User: The target is a TadE-like protein from Peptococcaceae: MAVLFVFIIHASWLYNNFQADRAARHGAVYLGTTNNYAKAKTVAENYLAKTQIFSRTKNVSVYWNGNSPACRVETSMKTFFPGIPKILNKNNPVWSKEVQIVKEAVAPGENRYINPSEYNWR

The starting design is a 68-residue minibinder: SEEEKKILLKLAEIFTIISKRFIYKHAEDMKRLNKENGGDDKLVEKDAKENLEHLKIVKEIALEIILN

In silico complex, binder last:
Amino acid sequence: MAVLFVFIIHASWLYNNFQADRAARHGAVYLGTTNNYAKAKTVAENYLAKTQIFSRTKNVSVYWNGNSPACRVETSMKTFFPGIPKILNKNNPVWSKEVQIVKEAVAPGENRYINPSEYNWR
Amino acid sequence: SEEEKKILLKLAEIFTIISKRFIYKHAEDMKRLNKENGGDDKLVEKDAKENLEHLKIVKEIALEIILN
């Protein structure tokens, strides 16, 4: 039982990370194309609402990082047990039943995975 | 029981295969978006490698639970 649960939670965590990454990219690209902050934020939020599992959106921010449009997405995924969130994200409190997922995309930003991962690996 | 361990070991391999497919699929999709919007495929490959390392750690934890 415990082993199956570990795999299901990990697969869900991986899936939600991928969807957050895609949502941030959609938001960043939309901002870069239109310079419309409200619609870019909505594009990312709608993508998250359609796709994430056991997870809720905490924040979506769109902004220009110099000449590069960017979008930062923060979500929180349920793991149902304390301790599991710290395994998945070492910055999470041991007592929390939810793990924080933070992704940032910069379009056309070539280094966003390097910089956001160091900054936002939580 | 030994029969339950056998089933759990097989399940661990199935989940590993499925998780690898998810990681590769995501990398492929992000490379497709890079062709349309600009971007660096090497960053996508680096992210995929990091996800595969994380999966390896999770698999090792699961195997410890199964065998103990």

How does it sit on the target?

Expert: The predictions cannot place it with any certainty. Every structure and outcome here is computed, and none has been measured experimentally.

User: With phenylalanine in place of the binder's Asn37, how does affinity compare with the start?

Expert: The predicted affinity matches it closely. This first-helix position gains an aromatic ring, but the binder still has no dependable placement, so the starting design stays.

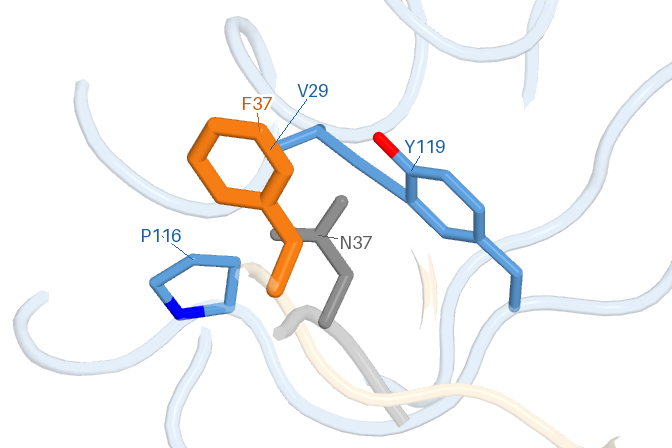
Phenylalanine in place of Asn37 near the target's Val29, Pro116 and Tyr119, with the old side chain gray, the new one orange and target residues blue. Only one of the repeated predictions is pictured each time, with dashes for its possible hydrogen bonds; the discussion ignores those that don't recur across predictions.

User: Does methionine in place of the binder's Asp47 leave binding unchanged?

Expert: Yes, essentially unchanged in the prediction. Removing this charge from the second helix leaves the docking just as uncertain, and the substitution is dropped.

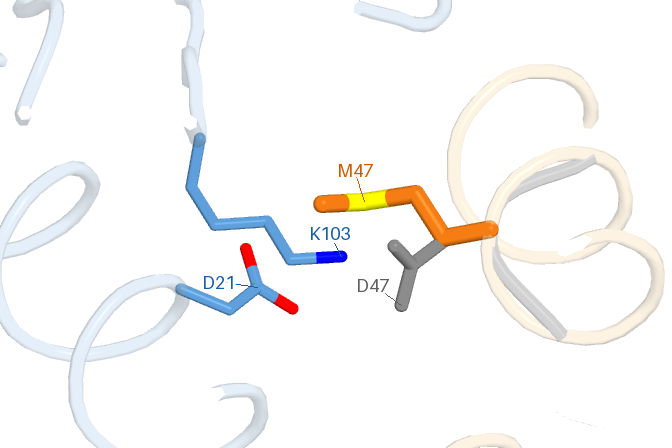
Methionine in place of Asp47 near the target's Asp21 and Lys103, with the old binder overlaid on the new pose.

User: Does the binder attach better with isoleucine in place of Asp40, glycine in place of Leu43 and glutamine in place of Asn51?

Expert: No, it is predicted to attach about as before. These changes to the loop and second helix yield no trustworthy contacts, and none is kept.

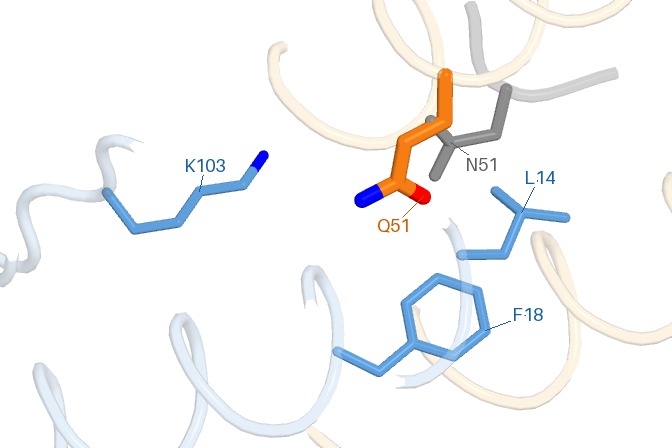
Glutamine in place of Asn51, with the target's Leu14, Phe18 and Lys103.

User: Is proline in place of the binder's Leu11 likely to strengthen binding?

Expert: No, it is predicted to be neutral. Proline usually disrupts helices, but with no settled interface to damage, this says little about what the first helix tolerates. The starting design remains.

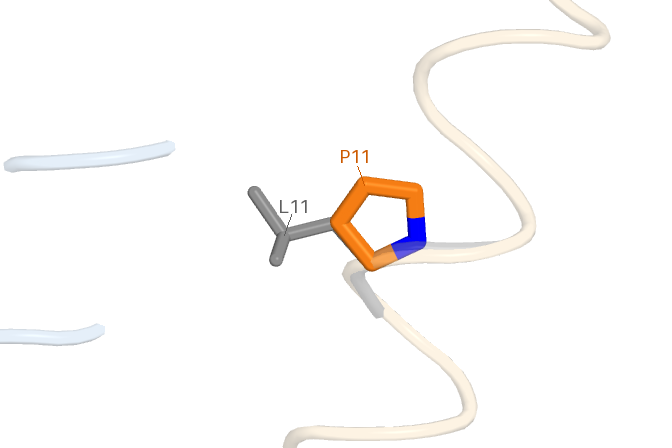
Proline in place of Leu11, with the old binder overlaid on the new pose and no target residue near enough to draw.

User: Is tryptophan in place of the binder's Leu33 a help, a hindrance or neither?

Expert: A large help to predicted binding. With leucine the binder had no reliable position; now it does, and Trp33, in the first helix, lies against the target's Arg25 and Val29. A broad indole ring can cover both a valine and the long arm of an arginine, which plausibly anchors the helix. This becomes the best design so far.

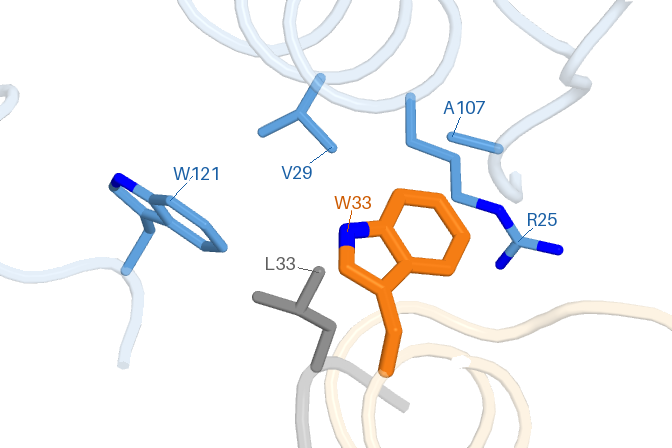
Tryptophan in place of Leu33, with the target's Arg25, Val29, Ala107 and Trp121.

User: How would you describe the impact of tyrosine in place of the binder's Phe15?

Expert: Positive, by the prediction. Phenylalanine at this first-helix position only rests against the target's Phe7. Tyrosine keeps that contact, reaches the target's His10 and Ala11, and hydrogen-bonds to His10 and the backbone of Phe7 and Ala11. The added hydroxyl seems to find polar partners beside a greasy patch. Tyr15 joins Trp33 in the best design so far.

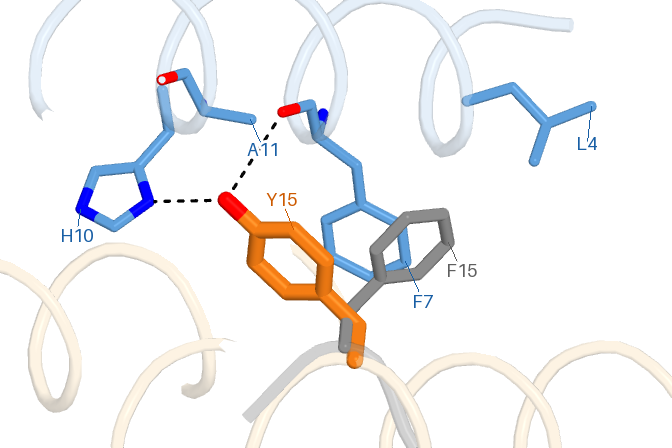
Tyrosine in place of Phe15, with the target's Leu4, Phe7, His10 and Ala11.

User: How does serine in place of the binder's Tyr15 compare with the best design so far?

Expert: Its predicted affinity falls far short. Serine still touches the target's Phe7 but loses His10, Ala11 and the hydrogen bonds. The binder's Phe22 also parts from the target's own Tyr15. A hydroxyl on so short a side chain apparently cannot span the gap, so tyrosine stays.

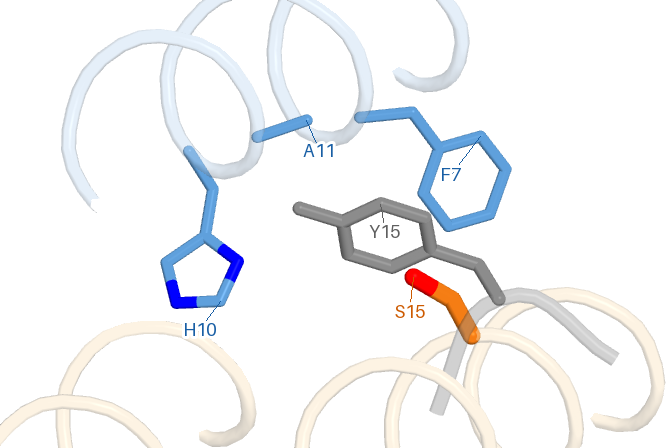
Serine in place of Tyr15, with the target's Phe7, His10 and Ala11.

User: Is binding unchanged with glutamate in place of the binder's Met30, glutamine in place of His54 and serine in place of Ala62?

Expert: No, predicted binding drops sharply, and the binder sits differently. In the first helix, Met30 lay along the target's Arg22 and Arg25, whereas glutamate ends up near the similarly charged Asp21. In the second, position 54 leaves the target's Trp13 for Val99, and position 62 trades Phe7 for Val6 and a hydrogen bond to His10.

The binder's Asn37 gains the target's Pro108, but Asn34 loses its hydrogen bond to the target's Arg25, and Asp47 its salt bridge to Lys103. Repulsion and lost packing may both matter, though no single substitution can be blamed. All are discarded.

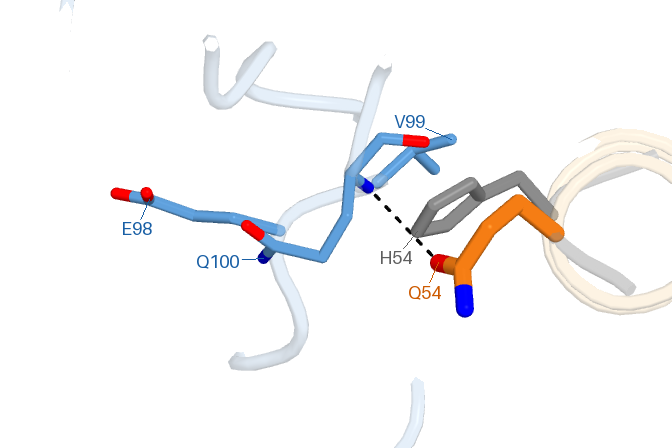
Glutamine in place of His54 near the target's Glu98, Val99 and Gln100, with the old binder overlaid on the new pose.

User: Does the binder attach better with isoleucine in place of Leu43?

Expert: No, the modelled attachment is about the same. Neither side chain at this second-helix position consistently meets the target, so leucine remains.

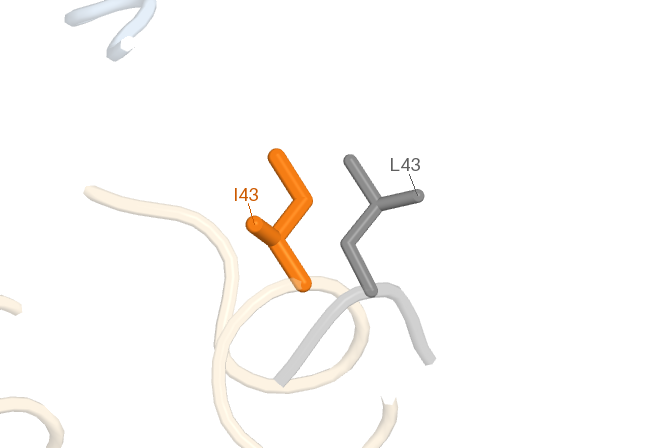
Isoleucine in place of Leu43, with no target residue near enough to draw.

User: Are arginine in place of the binder's Asp29, tyrosine in place of Leu55 and phenylalanine in place of Ile61 likely to strengthen binding?

Expert: No, together they are predicted to weaken it greatly. Asp29, in the first helix, forms a salt bridge with the target's Arg22, and arginine puts positive beside positive. In the second helix, position 55 still meets the target's His10, while position 61 keeps Ile87 and adds Val6. The binder's Phe22 loses the target's Leu14. The charge reversal is a natural suspect, but the bulkier rings could contribute. None is kept.

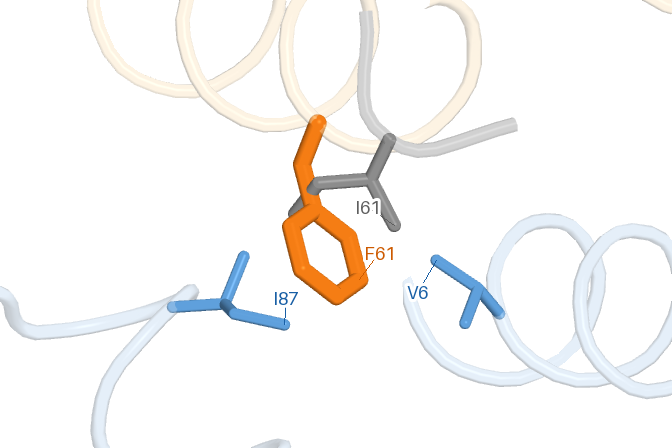
Phenylalanine in place of Ile61, with the target's Val6 and Ile87.

User: What is your verdict on tyrosine in place of the binder's His26, isoleucine in place of Leu43 and methionine in place of His54?

Expert: A help, according to the prediction. Tyr26, in the first helix, preserves histidine's contacts with the target's Phe18, Asp21 and Arg22, including the hydrogen bond to Asp21, and adds one to the backbone of Phe18. His54 touched the target's Trp13; flexible, nonpolar methionine also reaches Ile87 and Leu88. The binder's Phe22 loses the target's Tyr15.

Ile43 stays clear of the target and was neutral alone, so the gain probably comes from Tyr26, Met54 or both. All three enter the best design so far.

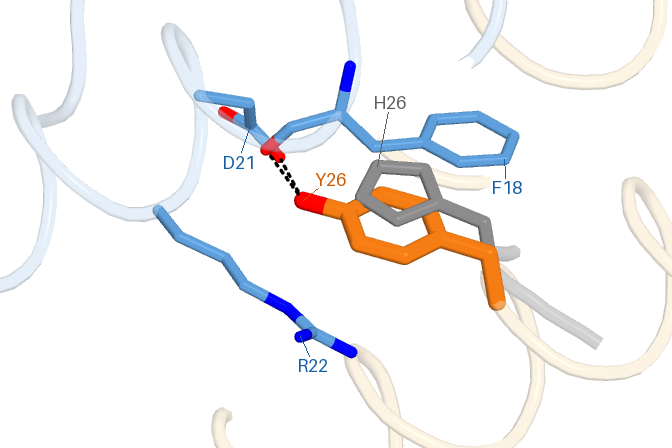
Tyrosine in place of His26, with the target's Phe18, Asp21 and Arg22.

User: What is the impact of asparagine in place of the binder's Asp47, leucine in place of Ala48 and threonine in place of Val58?

Expert: Negligible for predicted binding, although these second-helix changes reposition the binder. Asp47 pairs with the target's Lys103 but sits near the negative Asp21; neutral asparagine hydrogen-bonds to both. Position 48 has no lasting contact either way. Position 58 keeps the target's His10 and swaps Phe7 for Trp95.

Elsewhere, the binder's Glu50 gains a salt bridge to the target's Lys103, Ile43 meets Ala105, and Ile61 moves from Ile87 to Val6. The binder's Asn37 and Met54 lose the target's Val29 and Leu88, respectively. Gains and losses may cancel, and the set is not adopted.

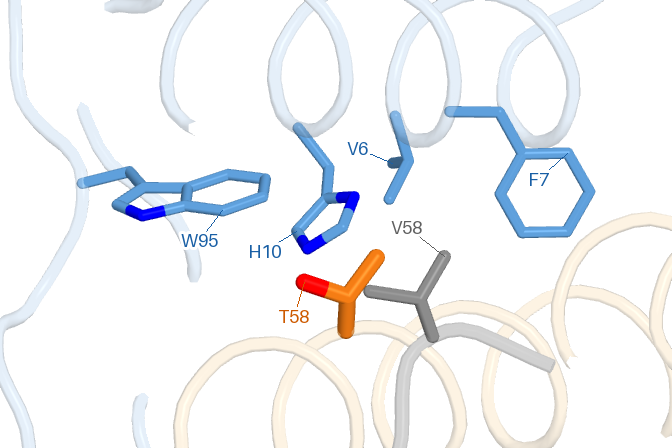
Threonine in place of Val58, with the target's Val6, Phe7, His10 and Trp95.

User: How does histidine in place of the binder's Tyr15 compare with the best design so far?

Expert: It is a close match in predicted affinity. Histidine gives up the backbone hydrogen bonds, yet still lies against the target's Phe7 and His10 and hydrogen-bonds to His10. That suggests a polar ring reaching His10 is enough. Tyrosine is retained.

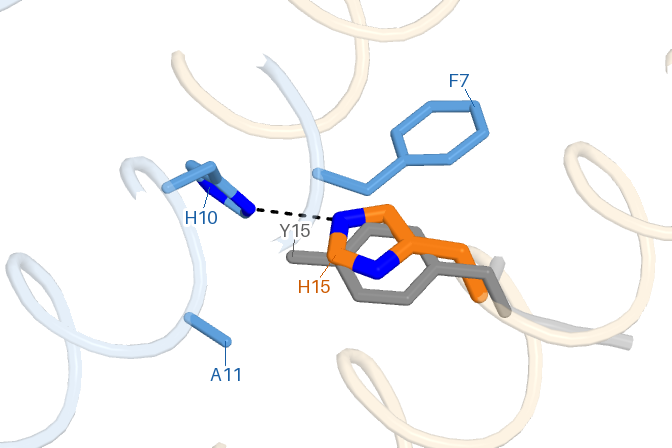
Histidine in place of Tyr15, with the target's Phe7, His10 and Ala11.

User: Does arginine in place of the binder's Tyr26 leave binding unchanged?

Expert: No, computed binding falls steeply. Arginine touches the target's Asn17 and Phe18, but loses Asp21, Arg22 and tyrosine's hydrogen bonds, and its charge lands near the positive Lys103. The binder's Asn37 moves from the target's Val29 to Pro108, and the binder's Asp47 no longer crowds Asp21. Arginine might seem a good partner for Asp21, but this site appears to prefer an uncharged, hydrogen-bonding ring. Tyr26 stays.

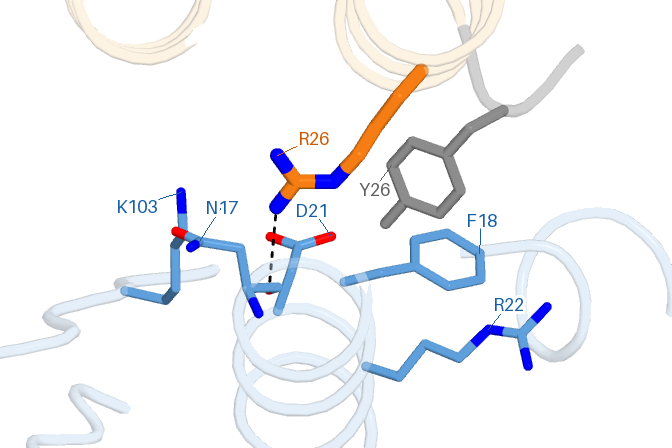
Arginine in place of Tyr26, with the target's Asn17, Phe18, Asp21, Arg22 and Lys103.

User: Does the binder attach better with valine in place of Tyr15?

Expert: No, it is predicted to attach less well. Valine keeps only the target's Phe7, without His10 or any hydrogen bond. The binder's Leu11, Asn37 and Met54 also lose the target's Leu4, Val29 and Leu88, respectively. Like serine, valine is probably too short, and it is set aside.

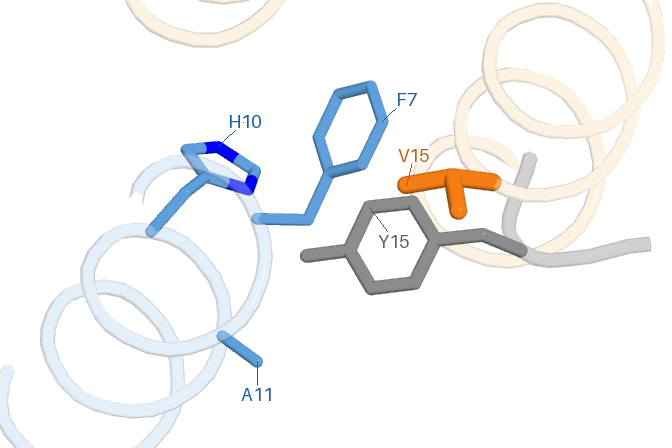
Valine in place of Tyr15, with the target's Phe7, His10 and Ala11.

User: Is threonine in place of the binder's Leu55 likely to strengthen binding?

Expert: No, the prediction is roughly neutral. Leucine rests against the target's His10, which the smaller threonine only grazes, while the binder's Phe22 regains the target's Tyr15. Close packing from position 55 seems dispensable, but with no gain, leucine stays.

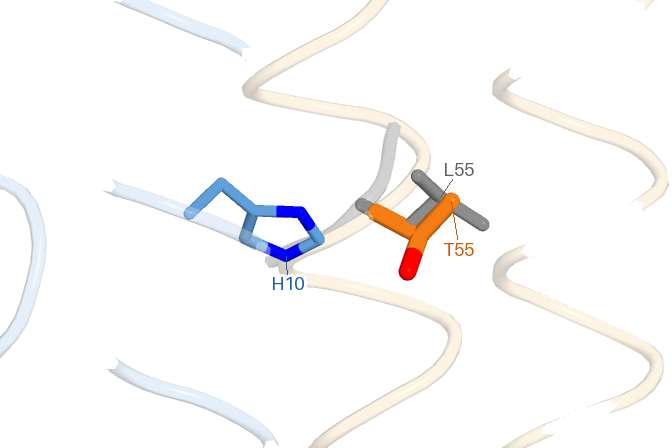
Threonine in place of Leu55, with the target's His10.

User: Is leucine in place of the binder's Ile61 a help or a hindrance?

Expert: Neither, in the prediction. The side chain moves from the target's Ile87 to Val6, and the binder's Asn37 loses the target's Val29. One nonpolar contact apparently stands in for another, and Ile61 is kept.

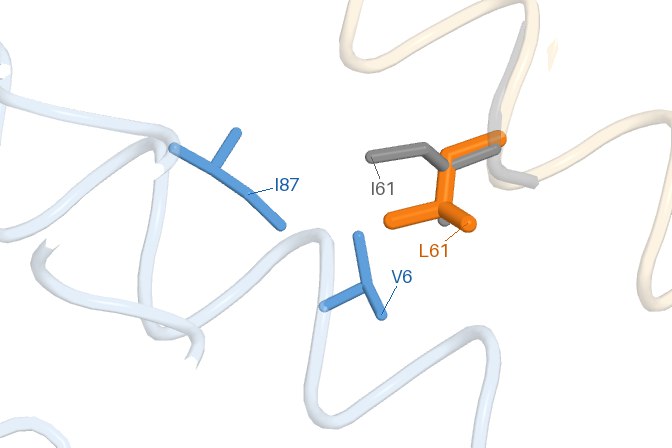
Leucine in place of Ile61, with the target's Val6 and Ile87.

User: Which design is best overall?

Expert: The one carrying Tyr15, Tyr26, Trp33, Ile43 and Met54. It has a confidently modelled interface and is predicted to bind far better than the start: SEEEKKILLKLAEIYTIISKRFIYKYAEDMKRWNKENGGDDKIVEKDAKENLEMLKIVKEIALEIILN

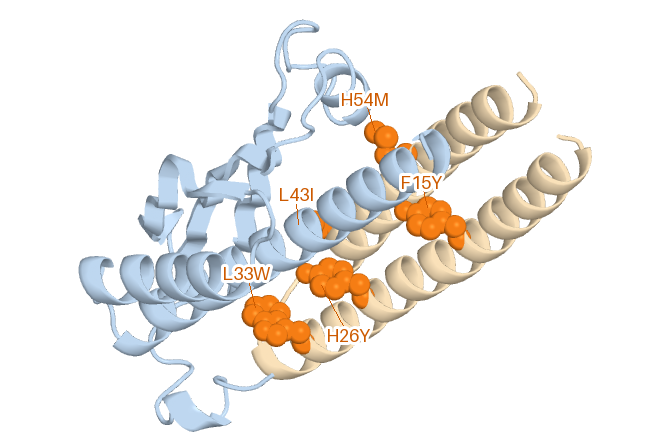
The whole final complex, with the target pale blue, the binder pale orange and side chains that differ from the start as orange spheres.

User: What does this target want from a binder?

Expert: The predictions favor aromatic side chains along the binder's first helix. Tryptophan at 33, covering the target's Arg25 and Val29, has the strongest support. Position 15 suits a polar ring, tyrosine or histidine, that reaches the target's Phe7 and His10. Position 26 suits tyrosine, hydrogen-bonding beside the target's Phe18 and Asp21.

The second helix supplies mostly nonpolar contacts: the binder's Met54 against the target's Trp13, Ile87 and Leu88, Val58 and Ala62 against Phe7, and Ile65 and Ile66 against Val3. The binder's Asp29, Glu36 and Asp47 pair with the target's Arg22, Arg122 and Lys103, respectively, though their individual worth is unestablished. Binder positions 43, 55 and 61 tolerate modest changes.

The predictions disfavor short side chains at binder position 15 and arginine at 26. Arginine at 29 and glutamate at 30 also warrant caution, since each approaches a like charge on the target, although both appear only alongside other substitutions.